The target is a DUF7079 domain-containing protein from Gammaproteobacteria, possibly just one domain of it. The site is a mostly helical surface of tryptophans, leucines and other nonpolar residues, interspersed with arginines.

Target sequence: MQAGREEVWLALADLWLDIELDEPWLRSIAAVLRNSGLGRAELEPIFHYEVAPLVWLNHWSTAGVWSAFDRDWLLEGCRRNQLRGGWHRLVCRLLRRPMTYGCRAEWRQVLALLDEEPR

Starting sequence of the 71-residue minibinder: GPTPAEVLERLVADPELRRVYAEDDPDYASPEGFRRALAAAIEYLLEIQGIPSPRAAYEMILRDFRFIASQ

Computed backbone of the complex, before any changes:
């Protein structure tokens, strides 16, 4: 069985951890995404609408350093976001820059790694 | 401090913020679309994300967008 959506959510959430993500870590994220069987057109909405709106404030907080998100909280939150409608998508489009600017370079690297090894 | 409505009006009036959003989505270039999107974002920050005040929501939207737009 391919990596499920929960594994994708967990891997993508690493991009918002308040730590430096080295190349091997980014490659491990790309590997999870590759094993999901999802293409870039399917992964981009998951990144922007399901994961980012749950975890993005971790890049804005100077109180406490988060090296990991609680697994059950993350999975439940992303599942809830997956079910939201057009209002949620409008908000995520408006707040796209503050939600994602902190990991933009890392996300580009993950996508580049994914594009290098076709499925 | 300011009310959610006062925050909305200040953000709607910001010409740099409108310019940045218009690049992403034509609905944000119109005054009505821009206002609707900002109202939704303020509601999201206060009611779903639990941001503690309308002033804090204002600063999150305005300050970081200005920083990002200046890059």
């Amino acid at each position: 069985m391919q990596a499920g959506r929960e594994e994708v959510w967990l891997a993508l959430a690493d991009l918002w951890l308040d730590i430096e993500l080295d190349e091997p870590w980014l490659r491990s994220i790309a590997a999870v995404l590759r094993n999901s069987g999802l293409g870039r057109a399917e992964l981009e909405p998951i990144f922007h609408y399901e994961v980012a709106p749950l975890v993005w404030l971790n890049h804005w907080s100077t109180a406490g350093v988060w090296s990991a998100f609680d697994r059950d909280w993350l999975l439940e939150g992303c599942r809830r976001n997956q079910l939201r409608g057009g209002w949620h998508r409008l908000v995520c489009r408006l707040l796209r820059r503050p939600m994602t600017y902190g990991c933009r370079a890392e996300w580009r690297q993950v996508l580049a790694l994914l594009d290098e090894e076709p499925r | 401090g300011p009310t959610p409505a006062e925050v909305l009006e200040r953000l709607v009036a910001d010409p740099e913020l409108r310019r940045v959003y218009a690049e992403d989505d034509p609905d944000y270039a119109s005054p009505e679309g821009f206002r609707r999107a900002l109202a939704a974002a303020i509601e999201y920050l206060l009611e779903i994300q639990g941001i503690p005040s309308p002033r804090a929501a204002y600063e999150m939207i305005l300050r970081d967008f200005r920083f990002i737009a200046s890059q």

Nothing here has been assayed, so the structures and all effects on binding are a model's predictions. Each variant is made from the parent sequence, the best design up to that point, and every change is in the binder.

The first variant carries A37F, Y44W and Q49Y, all in helix 3. The starting binder has no reliable placement on the target, so none of its residues can be assigned contacts. Predicted binding is weaker. The larger aromatics leave the placement unsettled, and the changes are dropped.

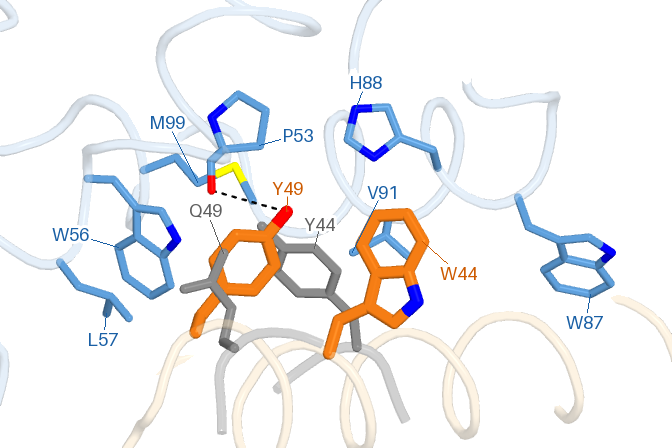
Y44W and Q49Y near target P53, W56 and V91, with old side chains in gray, new ones in orange and target residues in blue. Each close-up shows one of several predicted models, with close polar atoms joined by dashes; the text goes by what most predictions agree on, which may be fewer bonds.

V20F and D24W in helix 2 come with A41M in helix 3. Together they are predicted to impair binding. All three add nonpolar bulk, but there is no dependable interface to explain the result.

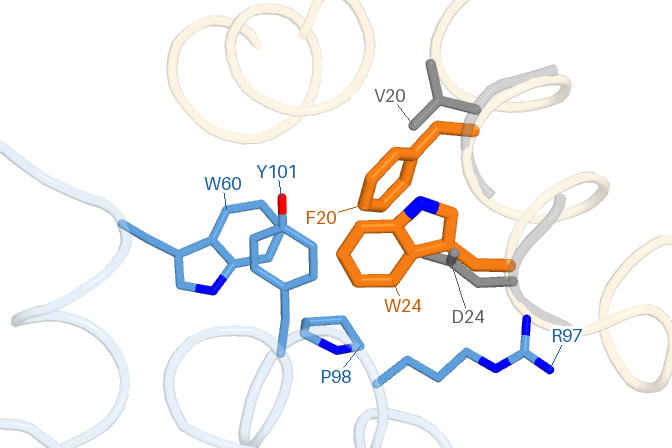
D24W and V20F near target W60, R97 and P98, with the old binder overlaid on the new pose.

The next variant spreads V20L, L45F and I68A across helices 2, 3 and 4. Predicted binding is weaker, and with the docking still uncertain, no one change can be blamed.

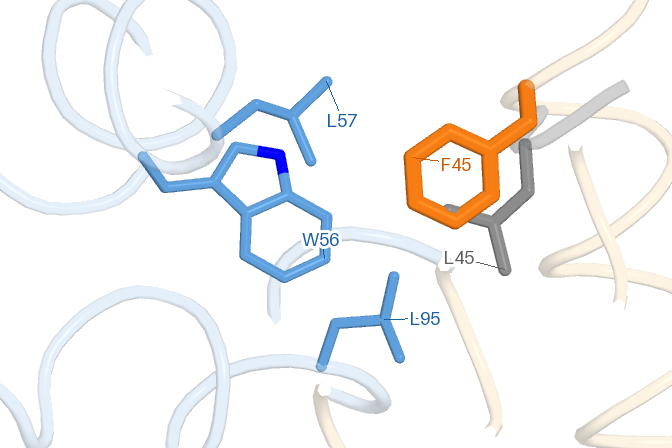
L45F beside target W56, L57 and L95.

D25E lengthens an acidic loop side chain by one methylene. Predicted binding is essentially unchanged. The extra reach does not by itself locate the binder, and the change is not kept.

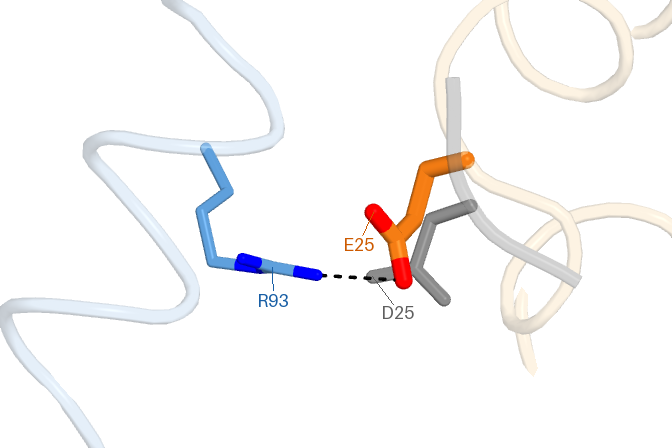
D25E beside target R93.

D24H in helix 2 accompanies A37V, Y44F and Q49G in helix 3. The set is predicted to impair binding. Glycine may destabilize the helix, though no trustworthy contacts are available to interpret.

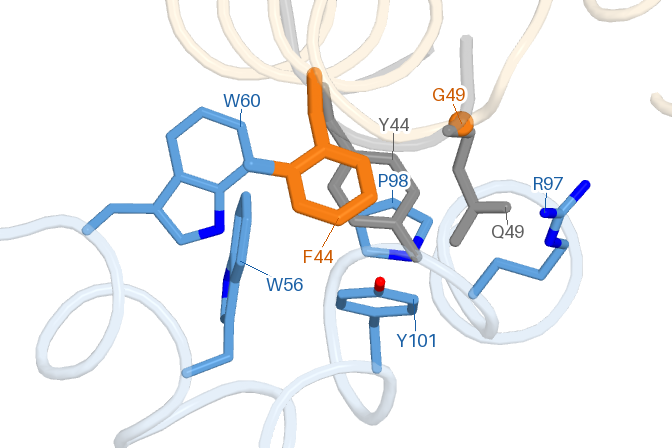
Y44F and Q49G near target W56, W60 and P98, with the old binder overlaid on the new pose.

Y21N and E23R alter helix 2, A40S helix 3 and D64E helix 4. This variant has weaker predicted binding, for reasons its ill-defined docking cannot reveal.

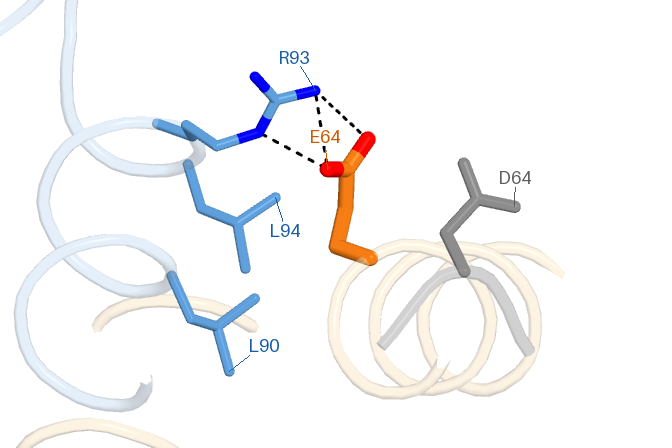
D64E near target L90, R93 and L94, with the old binder overlaid on the new pose.

On its own, A37V puts a branched side chain into helix 3. It is predicted to impair binding. Valine suits a helix less well than alanine, a cost that may go unrepaid without a settled interface.

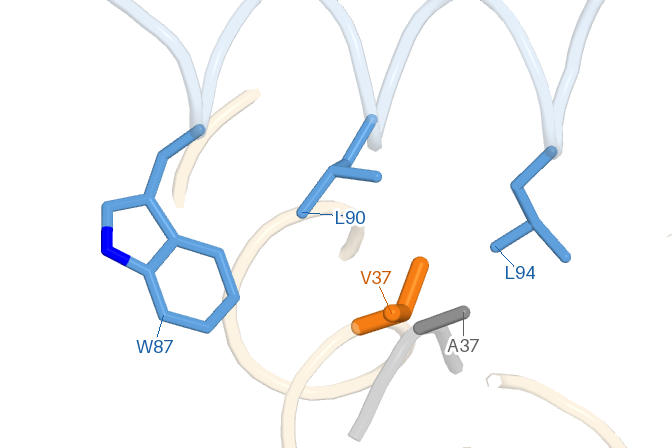
A37V beside target W87, L90 and L94.

Another variant combines L17A and D24E in helix 2, Y28L in the following loop and A37G in helix 3. Predicted binding stays about level and the placement remains unresolved, so the starting design is still the parent sequence.

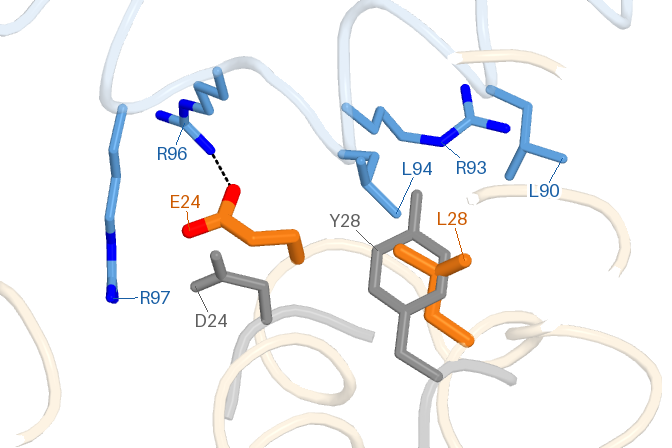
Y28L and D24E near target L90, R93 and R97.

D25E in the loop, A37V and L45F in helix 3, and D64F in helix 4 now come together. Predicted binding is much stronger, and this becomes the parent sequence.

The binder now takes up a definite position. Its E25 forms a salt bridge with target R93, and V37 rests against target L90 and L94. F45 meets target W56 and L95, while F64 lies among target W56, L57, W60 and P98. Replacing a carboxylate with a phenyl ring plausibly suits that nonpolar patch, where burying a charge would be costly. D64F is also the only change not seen earlier, but it is never tested alone, so the credit belongs to the combination.

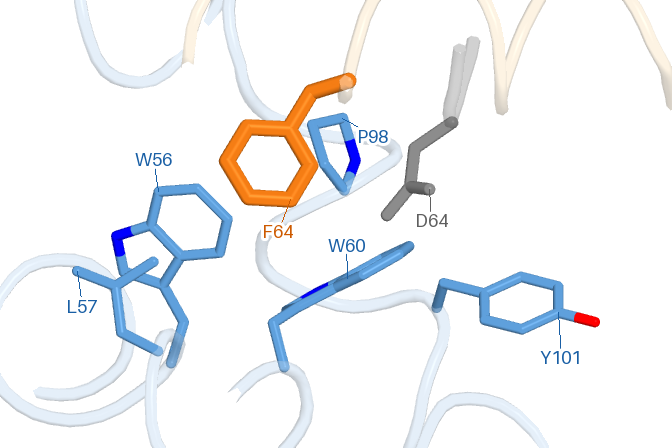
D64F among target W56, L57, W60 and P98.

D24L and E25K replace the acids paired with target R97 and R93, respectively, and A41S replaces an alanine that grazes target V91 and L94. Predicted binding is far weaker, and the defined placement is lost. Removing both salt bridges and setting a lysine near arginines is a likely cause, although a serine facing nonpolar residues may contribute.

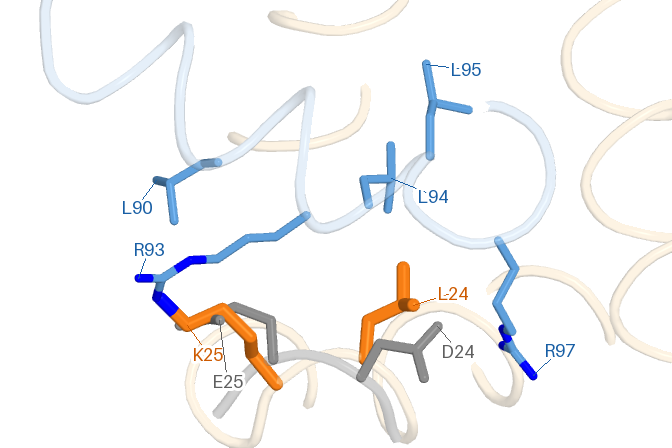
E25K and D24L near target R93, L94 and R97, with the variant overlaid on the earlier design's pose.

E25D, A40V and I48Q change residues that contact target R93, W87 and R84, respectively. They are predicted to impair binding severely, leaving the docking uncertain. The shorter acid may reach its arginine poorly, valine may crowd the tryptophan, and glutamine gives up nonpolar surface.

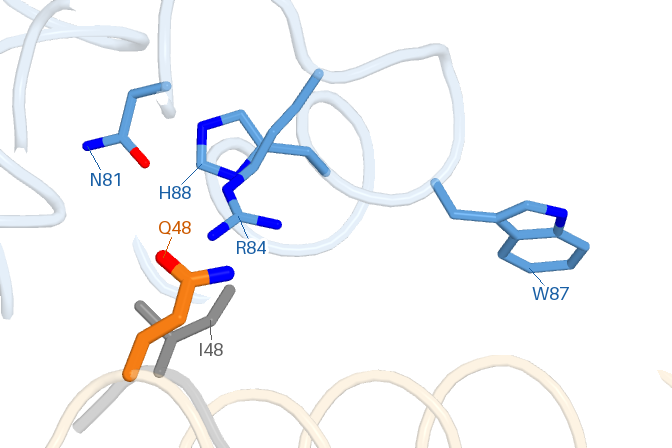
I48Q near target N81, R84, W87 and H88.

Next come D24E, A40Q, R63A and F64Y. In the parent sequence, D24 pairs with target R97, A40 touches target W87, R63 hydrogen-bonds to the backbone of target W60, and F64 occupies the nonpolar patch. Predicted binding is much weaker, with no clear placement. A buried hydroxyl at position 64 could be responsible, but so could the other changes.

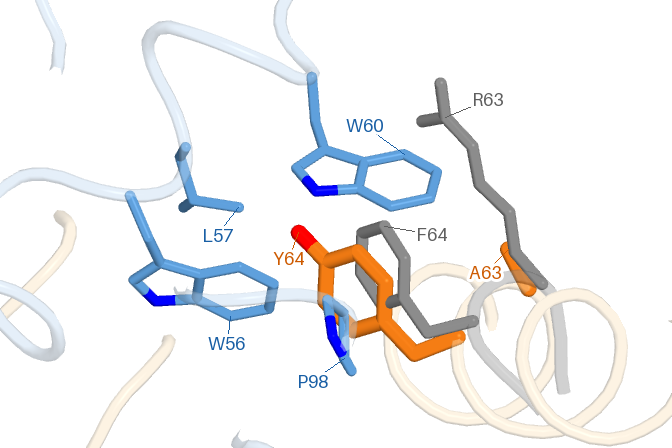
F64Y and R63A near target W56, L57, W60 and P98.

Y21F, Y44F, F45E and F64M all replace aromatics. Binder Y21 touches target L94, Y44 hydrogen-bonds to target W56 and the P53 backbone, and both phenylalanines contact target W56. The variant is predicted to impair binding greatly, and it no longer docks reliably. Putting a charge at position 45 and removing the hydroxyl at 44 are both plausible costs.

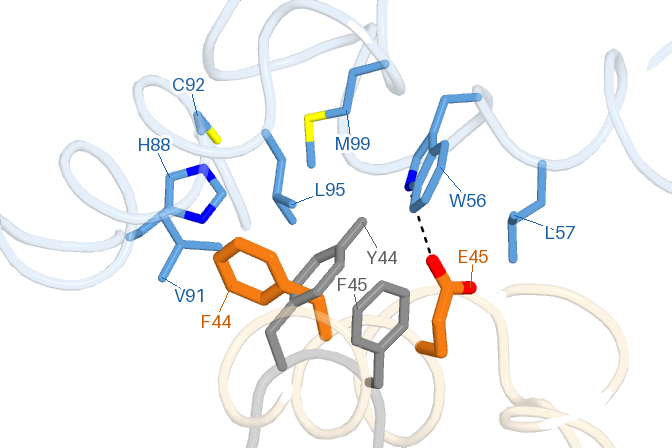
Y44F and F45E near target W56, V91, L95 and M99.

R36T and L38M change helix 3 residues with no consistent target contact, while F67M replaces a helix 4 ring lying against target W60 and Y101. Predicted binding is weaker. T36 reaches target W87, M38 brushes target L94, and M67 contacts target W60 and P98. These gains may not make up for losing the ring and the contact between binder A40 and target W87.

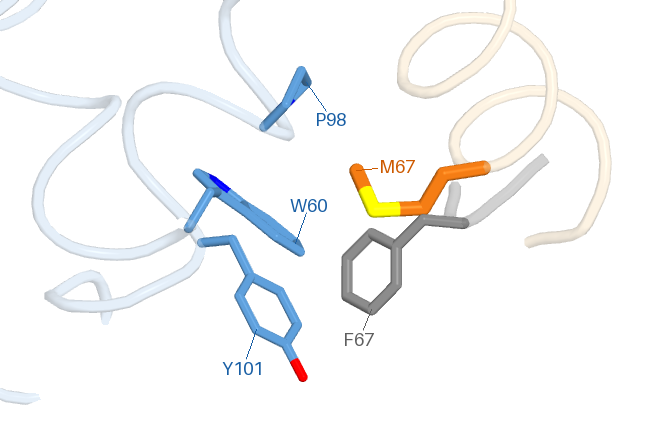
F67M beside target W60, P98 and Y101.

Y44Q alone replaces the tyrosine that, besides making its hydrogen bonds, lies against target P53, V91, L95 and M99. Predicted binding is far weaker, and the placement becomes unreliable. In this parent sequence, glutamine apparently cannot replace the tyrosine's mix of packing and hydrogen bonding.

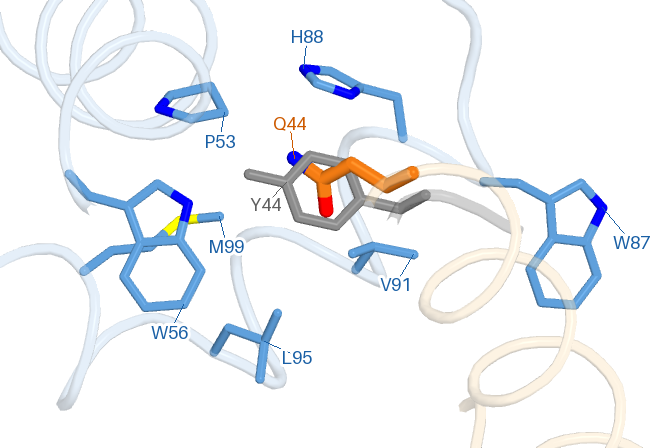
Y44Q among target P53, W56, V91, L95 and M99.

A41L enlarges the helix 3 alanine that only skims target V91 and L94. It is predicted to improve binding and joins the parent sequence. The leucine sits against target V91, L94 and L95, probably filling nonpolar space that a methyl group leaves empty. Neighboring contacts shift too, with binder V37 taking over from A40 at target W87.

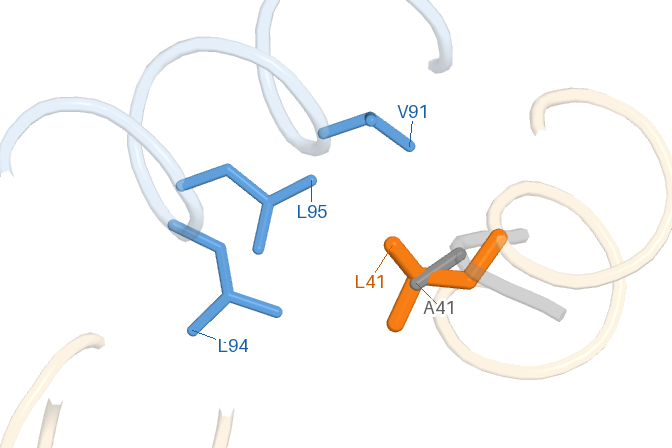
A41L beside target V91, L94 and L95.

D24N, Y44Q and Q49N follow. Binder D24 contacts target L94 and R97, Y44 makes the packing and hydrogen bonds already described, and Q49 touches target L57 while hydrogen-bonding to the backbone of target P53 and L54. Predicted binding is stronger, and all three changes enter the parent sequence.

N24 gives up the salt bridge, and Q44 keeps the bond to the target's P53 backbone and the contact with its V91. N49 retains the glutamine's contacts and adds a hydrogen bond to target W56, formerly a partner of Y44. Binder E43 also gains a salt bridge with target R84. Since Y44Q alone is predicted to be so damaging, its surroundings seem decisive: N49 may take over a polar role while L41 supplies packing, though no variant separates these effects.

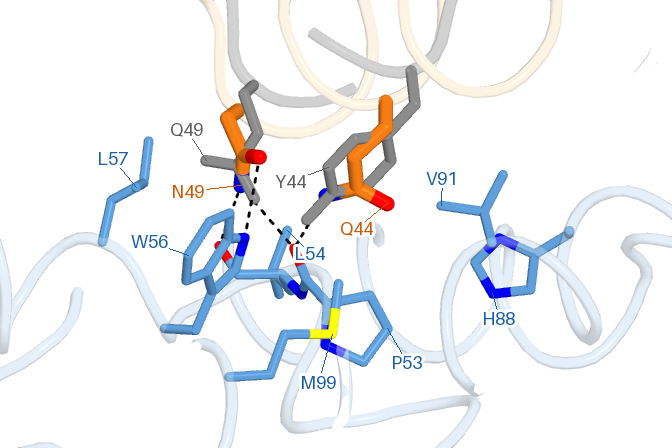
Y44Q and Q49N near target P53, L54, W56 and L57.

V37A, Q44W, I48E and N49Q run along helix 3. V37 contacts target W87 and L90, I48 contacts target L54 and R84, and the two amides bond to the target's backbone. The combination is predicted to impair binding and is set aside. W44 makes broad nonpolar contact and E48 pairs with target R80 and R84, but A37 hardly reaches its partners and binder E43 loses its salt bridge. The backbone bonds from position 44 to target P53 and from 49 to target L54 also disappear, and these losses probably outweigh the gains.

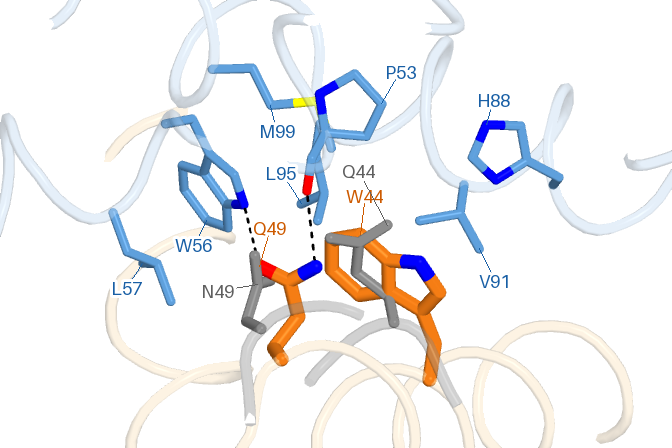
Q44W and N49Q near target P53, W56, L57 and V91.

F67L replaces the ring lying against target W60, R97 and P98. Predicted binding is about the same, and the parent sequence keeps F67. Leucine still reaches target W60 and P98, which suggests that an aromatic is not essential here.

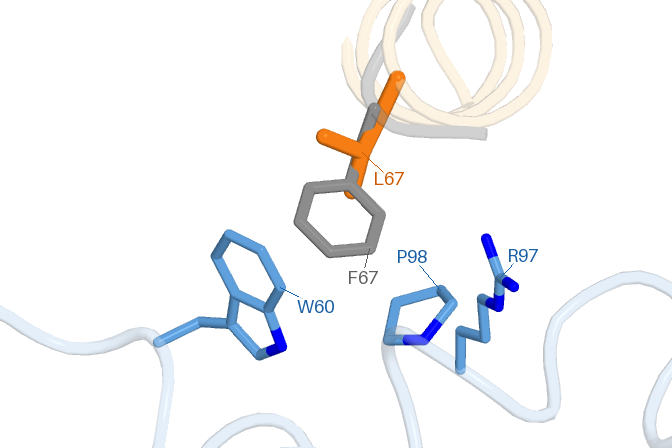
F67L beside target W60, R97 and P98.

The best design overall carries D24N, D25E, A37V, A41L, Y44Q, L45F, Q49N and D64F. It has a confidently modelled interface and far stronger predicted binding than the start.

Final sequence: GPTPAEVLERLVADPELRRVYAENEPDYASPEGFRRVLAALIEQFLEINGIPSPRAAYEMILRFFRFIASQ

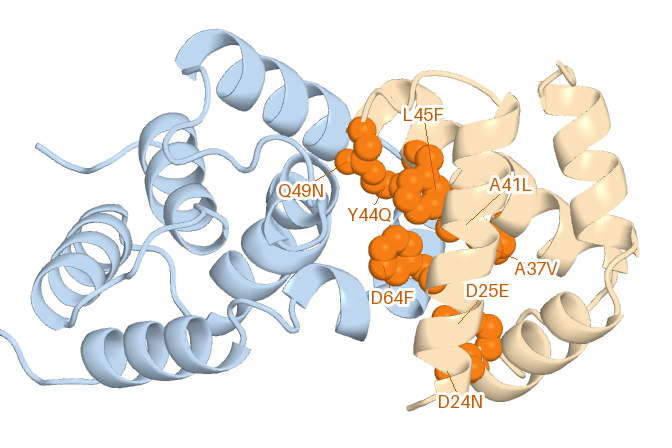
The final complex, with the target in pale blue, the binder in pale orange and side chains that differ from the start as orange spheres.

The predictions favor a binder whose helices 3 and 4 present a broad nonpolar face. Aliphatic V37 and L41 cover target W87, L90, V91 and L95, with leucine at 41 the only gain traced to a single change. Phenylalanines at 45 and 64 cover the patch around target W56 and L57, isoleucine at 48 meets target L54 and R84, and position 67 accepts phenylalanine or leucine.

Around that face, the predictions favor glutamates at 25 and 43 opposite target R93 and R84, and hydrogen-bond donors at 44 and 49 directed at the target's backbone around P53. Glutamine at 44 is favored only in the company of N24, L41 and N49. On the less direct evidence of combined changes, the things to avoid are a positive charge at 25, charged or polar groups at 41, 45, 48 and 64, and added bulk that comes at the expense of backbone hydrogen bonds.